The endoribonuclease Nob1 poses a mixed chemical problem: at this site, greasy side chains lie among charged ones and exposed backbone groups. A binder must cover the former while compensating polar groups for the water it displaces.

Target sequence: MLDFDIRCEAQERVLVLDTAAFLAGLQLHIYGHRLVTVPRVIEEVKDEASVRGLEMALTVNRVEVVEPKKEYREQARSIAKDVGSLTKLSETDLDVLALALQLRDVGCRVVVVTDDYSLQNTVALIGIEFQPVKSTGIKRPRLFRKSLNTS

Starting minibinder, 69 residues: SYEENMYVSRLIVGEIFLKRMKEKNIKDKKEIERPAILGEIDASEVKNPELREKFIKLKEEYEELLKEL

Co-folded model of the target and the binder:
Amino acid sequence: MLDFDIRCEAQERVLVLDTAAFLAGLQLHIYGHRLVTVPRVIEEVKDEASVRGLEMALTVNRVEVVEPKKEYREQARSIAKDVGSLTKLSETDLDVLALALQLRDVGCRVVVVTDDYSLQNTVALIGIEFQPVKSTGIKRPRLFRKSLNTS
Amino acid sequence: SYEENMYVSRLIVGEIFLKRMKEKNIKDKKEIERPAILGEIDASEVKNPELREKFIKLKEEYEELLKEL
């Protein structure tokens, strides 16, 4: 039986990218970090330049695309409902949250990269790090600003 | 494995792009190009038989689409 589950070394830092990250071409400018996303994000990347950037990153194995497991999609909806963000999050946002939950459970250090304030708030309330796309794409190389983990 | 994750990621994206091309009702033959992510992998190099079969099927669907020139 084939095992397609994503796995992490202990504390491996993994960036979960939303659609805006690919529209900005972030996957072409960040090195030294594992980049992951969900199929629904790929479905939203349609303009010619962004598609070519995505293909380049996939060709050199810089981006992994992972379908979140059903149990994590259900957890994501439950969390979004509990914190009051369910009606503000798209299906794509919920899949990004689901993947982040799944990766955290397998021991990754997860950072969700998004400009969506509702998604940022949701992940922060459950102790998952986030970073805005516009801050991550700064032209001068920088270390990511340390986000406080409230747990 | 990371190797299998690479093939799975390319399969997922390839399927999305194929579906997108079919939905466009291809009228411009220049839009019928094999995505770069599919052209560099020889299916015989894919060790996992389930992944290999899916990759072969996806490539065949692309070739059929190209024949509609």

Every structure and binding effect described here is computed, not measured. Each trial changes the parent, the best binder so far, which stays unless a variant improves on it.

## Trial 1

Q: Binder Leu51, in helix 3, rests on target Leu2 and Phe4, while Met21 has no lasting contact. What do M21I and L51V do?

A: The variant is expected to be a stronger binder, and both changes carry forward. Val51 keeps only target Leu2, and binder Tyr2 shifts from target Arg34 to the Asn61 backbone. These contacts do not clearly explain the gain.

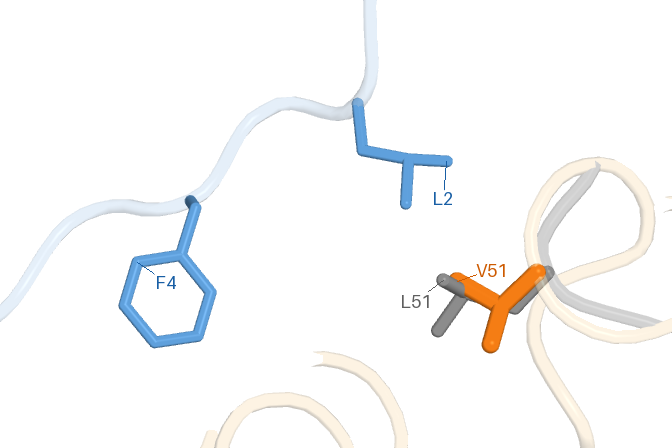
L51V beside target Leu2 and Phe4, with the old side chain gray, the new orange and the target blue. These views use one predicted model apiece and draw its polar contacts as dashes; the text follows the consensus of the predictions, so the two can differ.

## Trial 2

Q: Binder Val8, in helix 1, touches target Leu2 and Phe4, while Pro35, in helix 2, has no steady partner. What about V8K and P35Y?

A: A stronger binder is expected, and it becomes the parent. Lys8 retains the packing and hydrogen-bonds to the target's Asp3 backbone, while Tyr35 lies against target Glu55 and hydrogen-bonds to it. Either addition could be responsible.

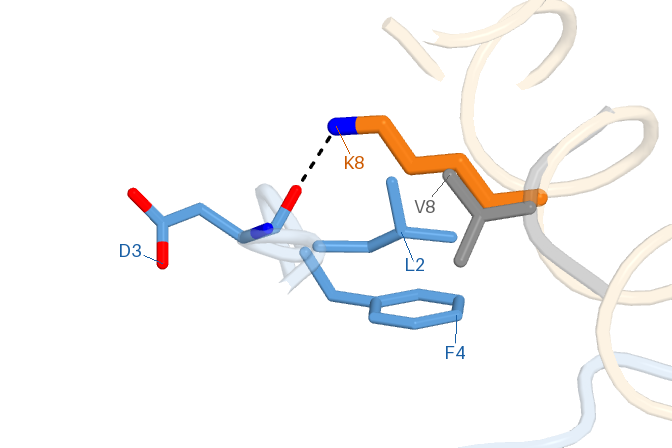
V8K near target Leu2, Asp3 and Phe4.

## Trial 3

Q: Binder Lys8 bonds to target Asp3, Arg10 to Leu58, Thr59 and Asn61, and Tyr35 to Glu55; Ile12 covers target Phe4, Pro39 and Val65. How do K8R, R10I, I12V and Y35K fare?

A: This is expected to be a weaker binder. Lys35 pairs with target Glu55, but Ile10's side chain cannot hydrogen-bond and Val12 reaches only target Pro39, losses that probably dominate.

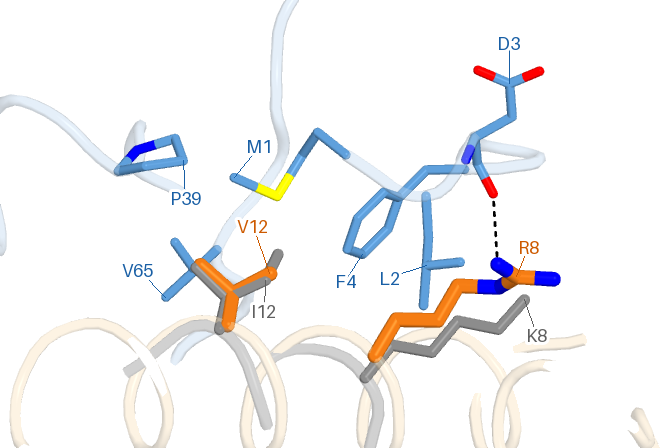
K8R and I12V near target Asp3, Phe4, Pro39 and Val65.

## Trial 4

Q: Binder Val13 and Ile16 flank target Ile42, while Lys8 and Lys54 touch target Leu2. What follows from K8R, V13I, I16N and K54M?

A: Expect a far weaker binder, with no reliable placement. Putting polar asparagine against a greasy patch is one plausible cause.

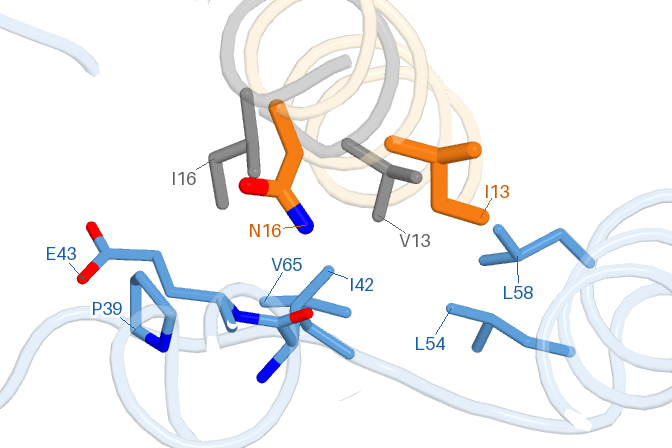
V13I and I16N overlaid on the parent's pose, near target Pro39, Ile42 and Leu58.

## Trial 5

Q: Binder Tyr2 touches target Asn61 and Glu64, and Glu23 has no regular partner. What comes of Y2R and E23K?

A: Predicted binding is about unchanged, so the parent stays. Arg2 forms a salt bridge with target Glu12 but approaches the target's positive Arg34, so attraction and repulsion may cancel.

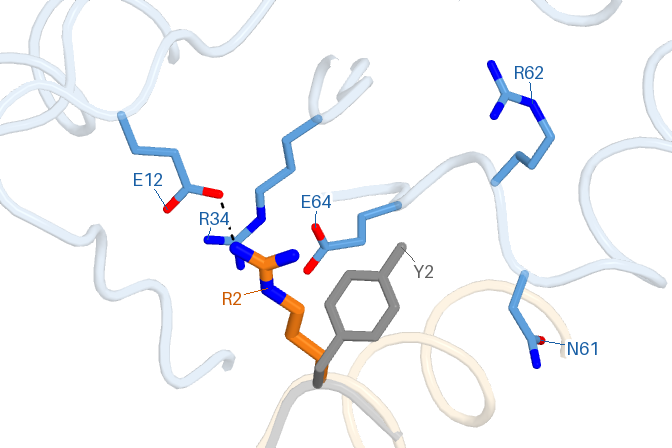
Y2R near target Glu12, Arg34 and Asn61.

## Trial 6

Q: Binder Ser9 hydrogen-bonds to the backbone of target Val65, in a strand, and Glu50 grazes target Met1. What do S9A and E50Q do?

A: The result is expected to be a much weaker binder. Ala9 still sits against target Glu64 and Val65 but lacks the hydroxyl, probably leaving a covered backbone group unsatisfied.

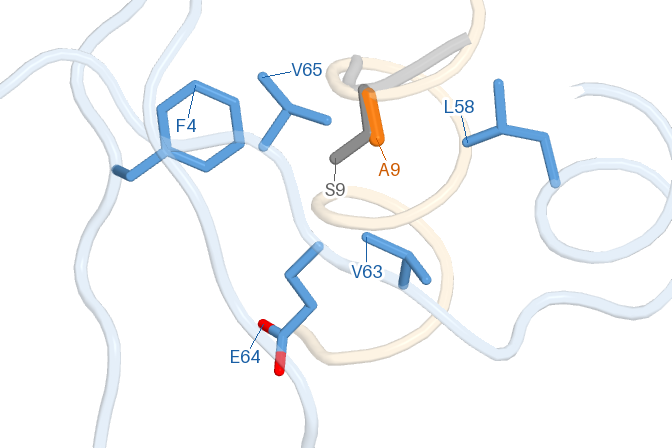
S9A beside target Glu64 and Val65.

## Trial 7

Q: Binder Asn5 bonds to target Asp5 and Glu64, Val13 and Arg20 meet target Ile42, and Glu31 pairs with target Arg52. What about N5Y, V13W, R20W and E31D?

A: A far weaker binder is predicted, without a dependable arrangement of the complex. The large rings may not fit along helix 1.

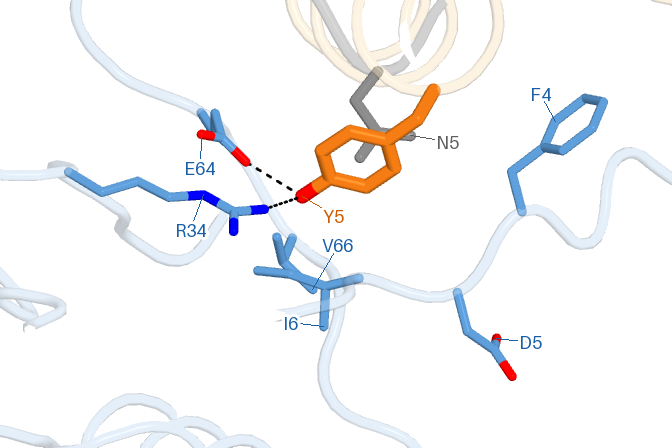
N5Y near target Phe4, Asp5 and Glu64.

## Trial 8

Q: Binder Arg20 bonds to the target backbone at Ile42, Glu43 and Val45, and Tyr35 to target Glu55. How do R20E and Y35R fare?

A: They are expected to give a much weaker binder. Both new residues merely brush the target. Glutamate cannot donate hydrogen bonds to backbone carbonyls as arginine does, which likely contributes.

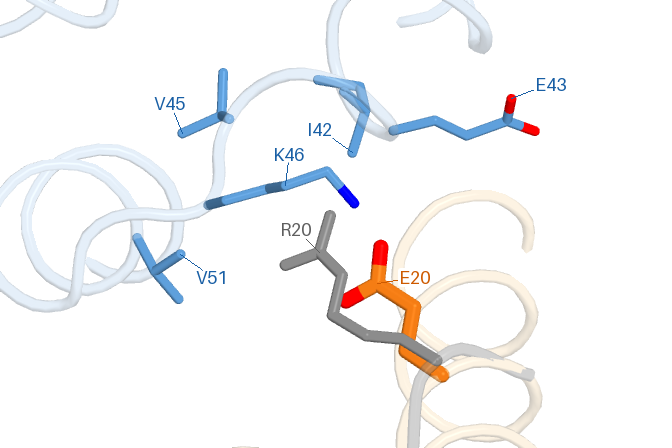
R20E near target Ile42, Glu43 and Val45.

## Trial 9

Q: Binder Tyr2 and Arg10 bond to target Asn61, while Lys8 and Ile12 share target Phe4. What follows from Y2H, K8R, R10Q and I12S?

A: Predicted binding is far weaker. Gln10 retains only the bond to target Leu58, and Ser12 scarcely reaches target Pro39 and Val65. Lost hydrophobic cover probably compounds the polar losses.

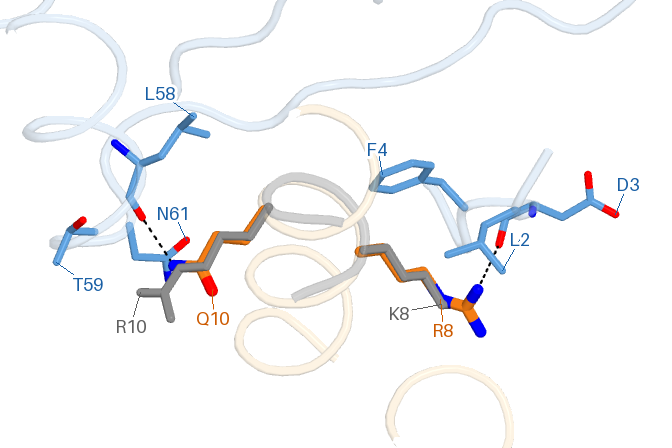
K8R and R10Q near target Asp3, Phe4, Leu58 and Asn61.

## Trial 10

Q: Binder Lys8 bonds to target Asp3, and Ile12 spans target Phe4, Pro39 and Val65. What do K8R and I12V do by themselves?

A: A weaker binder is expected. Arg8 preserves lysine's contacts, whereas Val12 keeps only target Pro39, suggesting that isoleucine's extra carbon matters.

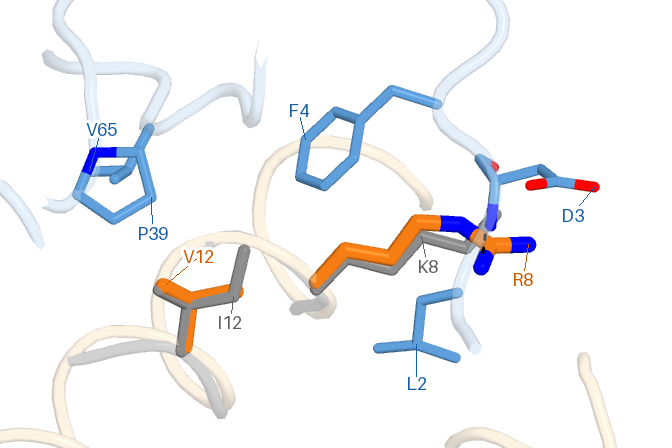
K8R and I12V beside target Phe4, Pro39 and Val65.

## Trial 11

Q: Binder Arg10 bonds to target Leu58, Thr59 and Asn61, and Phe17 lies on target Val51 and Glu55. What comes of R10N and F17Y?

A: This variant is expected to be a far weaker binder. Both positions make only glancing contact. Asparagine is probably too short, and tyrosine's hydroxyl may be awkward to bury.

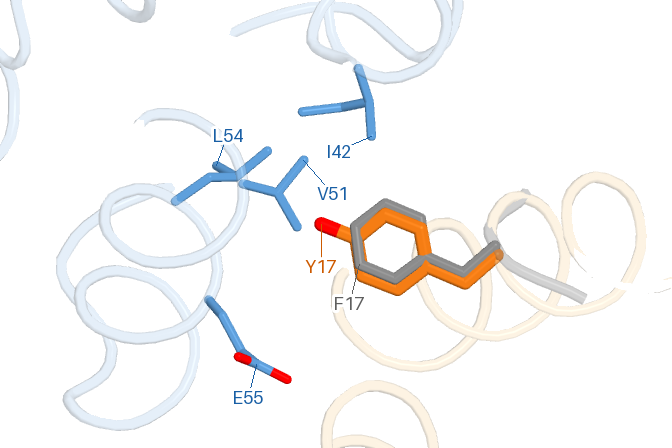
F17Y near target Val51, Leu54 and Glu55.

## Trial 12

Q: Binder Tyr2 and Met6 touch target Asn61 and Glu64, Glu4 has no steady partner, and Lys24 sits near target Lys46. What about Y2R, E4L, M6G and K24E?

A: Together they are expected to make a stronger binder, the new parent. Arg2 pairs with target Glu12, Gly6 gives up packing, and Glu24 forms a salt bridge with target Lys46. Turning repulsion into attraction at position 24 is a plausible reason, though that change is not isolated.

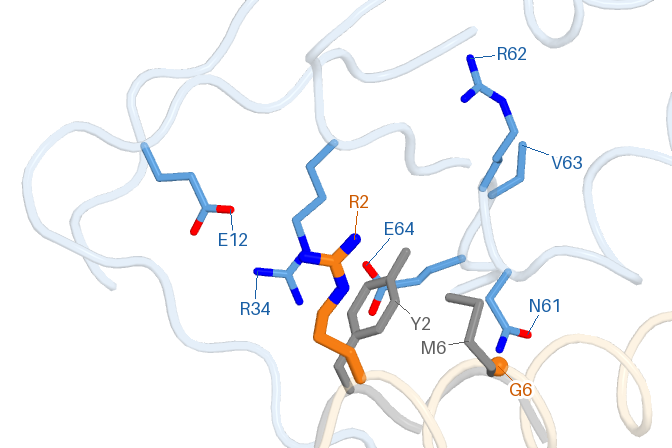
Y2R and M6G near target Glu12, Arg34, Asn61 and Glu64.

## Trial 13

Q: Binder Arg10 now bonds to target Leu58 and Asn61, and Ile32 has no lasting contact. How do R10K and I32L fare?

A: Expect a weaker binder. Lys10 keeps those bonds, so its contacts do not explain the decline, although binder Glu31 loses its salt bridge to target Arg52.

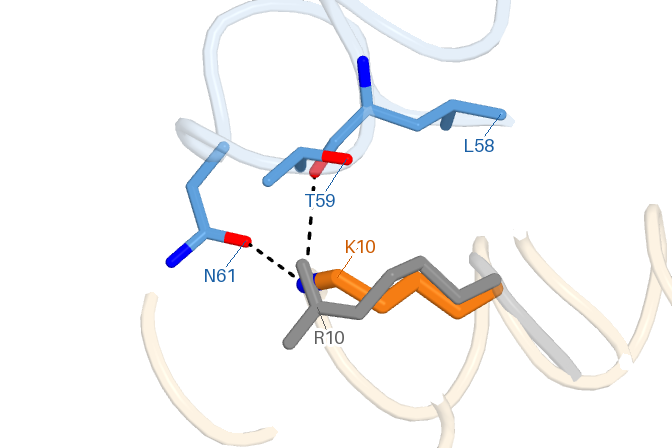
R10K beside target Leu58, Thr59 and Asn61.

## Trial 14

Q: Binder Gly6 grazes target Asn61, and Lys67 has no regular partner. What do G6M and K67S do?

A: The pair is expected to yield a weaker binder. Met6 settles against target Asn61 and Glu64, but binder Asn5 and Arg10 lose packing, perhaps offsetting that gain.

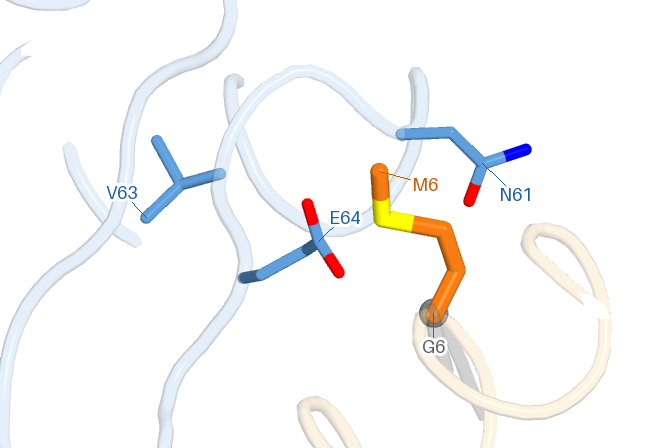
G6M near target Asn61, Val63 and Glu64.

## Trial 15

Q: Binder Arg2, Ser9, Phe17 and Glu24 meet target Glu12, Val65, Val51 and Lys46, respectively. What follows from R2S, S9F, F17R and E24W?

A: A much weaker binder is expected, and its position is uncertain. Phenylalanine probably crowds serine's site, although any of the changes could contribute.

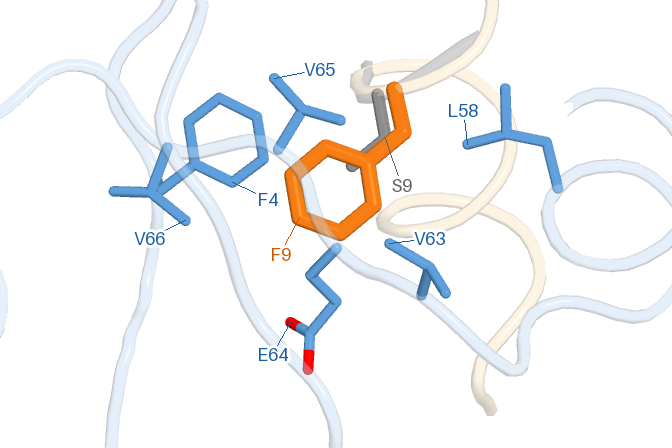
S9F overlaid on the parent's pose, near target Glu64 and Val65.

## Trial 16

Q: Binder Arg2 pairs with target Glu12, Leu11 touches target Leu2, and Ile16 and Arg20 meet target Ile42 and Glu43. What about R2Q, L11V, I16W and R20W?

A: The prediction is a far weaker binder, with no trustworthy complex. The tryptophans may be too bulky, and Trp20 is unlikely to reproduce arginine's backbone bonds.

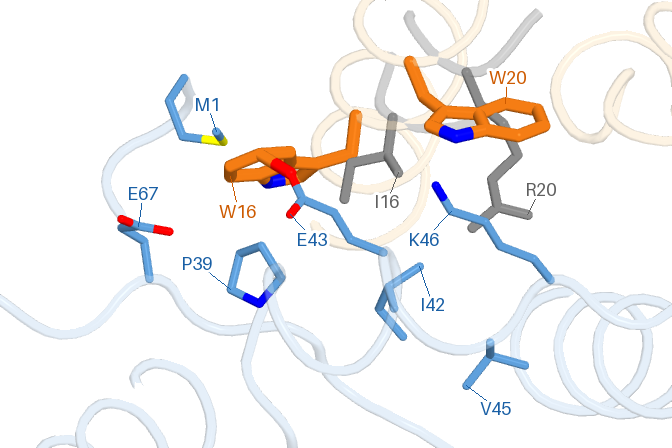
I16W and R20W overlaid on the parent's pose, near target Pro39, Ile42 and Glu43.

## Trial 17

Q: Binder Gly6 brushes target Asn61, and Arg10 bonds to target Leu58 and Asn61. What comes of G6M with R10K?

A: This is expected to be a weaker binder. Met6 adds packing, but Lys10 loses the bond to target Leu58, and binder Tyr35 its bond to target Glu55. Arginine's broader tip may hold this region better.

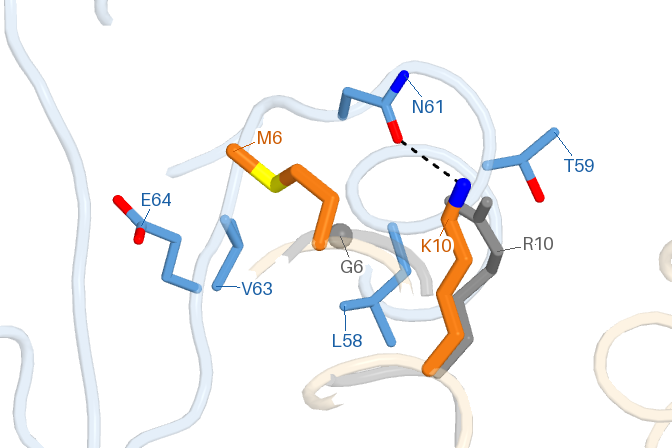
R10K and G6M near target Leu58, Asn61 and Glu64.

## Trial 18

Q: Binder Asn5 touches target Phe4 and bonds to target Asp5 and Glu64, while Gly6 skims target Asn61. How do N5Y and G6A fare?

A: A weaker binder is predicted. Ala6 rests on target Asn61, but Tyr5 gives up target Glu64 and binder Lys8 loses its backbone bond. The ring may unsettle this polar network.

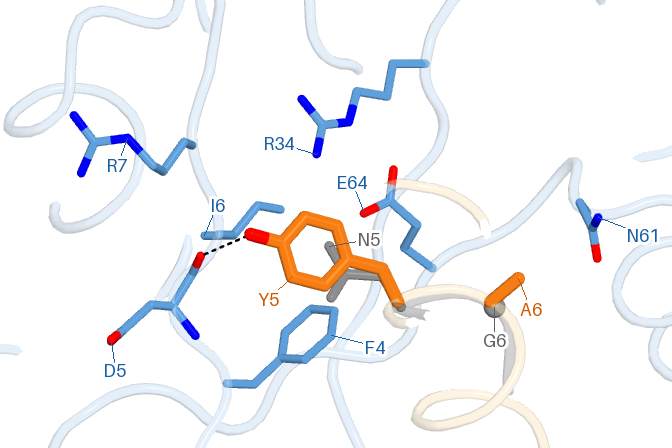
N5Y and G6A near target Phe4, Asp5, Asn61 and Glu64.

## Trial 19

Q: Binder Gly6 just reaches target Asn61, and Glu15 has no steady contact. What do G6M and E15Q do?

A: An equally strong binder, roughly, is expected, so the parent stays. Met6 again gains packing as binder Asn5 and Arg10 lose some. That trade therefore cannot by itself explain trial 14.

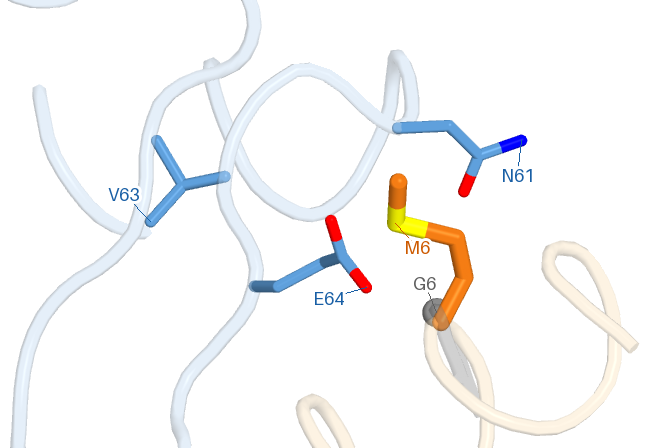
G6M beside target Asn61 and Glu64.

## What the target asks for

The best design comes from trial 12 and is expected to be a far stronger binder than the start. It carries Y2R, E4L, M6G, V8K, M21I, K24E, P35Y and L51V.

Final sequence: SRELNGYKSRLIVGEIFLKRIKEENIKDKKEIERYAILGEIDASEVKNPEVREKFIKLKEEYEELLKEL

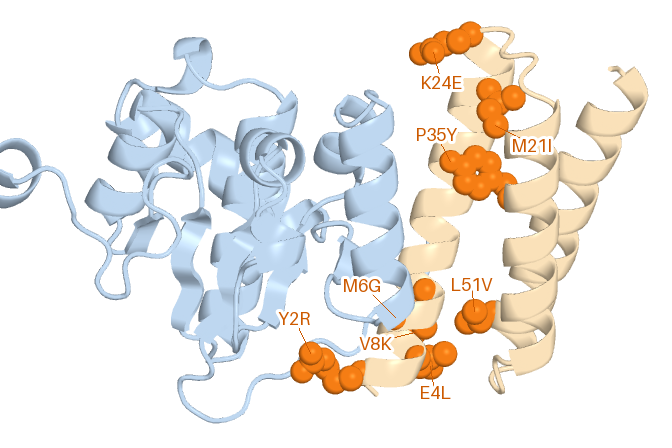
The final complex, with the target pale blue, the binder pale orange and side chains that differ from the start as orange spheres.

The predictions favor an interface carried by binder helix 1. At its center, hydrophobic Ile12, Val13, Ile16 and Phe17 cover target Phe4, Pro39, Ile42, Val51, Leu58 and Val65. Around them, binder Asn5, Lys8, Ser9, Arg10 and Arg20 hydrogen-bond to the target's backbone, with a small hydroxyl apparently preferred at 9 and arginine at 10 and 20. At the rim, an acid at 24 facing target Lys46 and a tyrosine at 35 facing target Glu55 accompany predicted gains, while position 6 shows no firm preference.

Since changes always come in groups, these preferences are inferences. The predictions argue against shrinking the hydrophobic center or making it polar, removing the side chains that bond to backbone, and introducing large rings at binder positions 5, 9, 13, 16 or 20.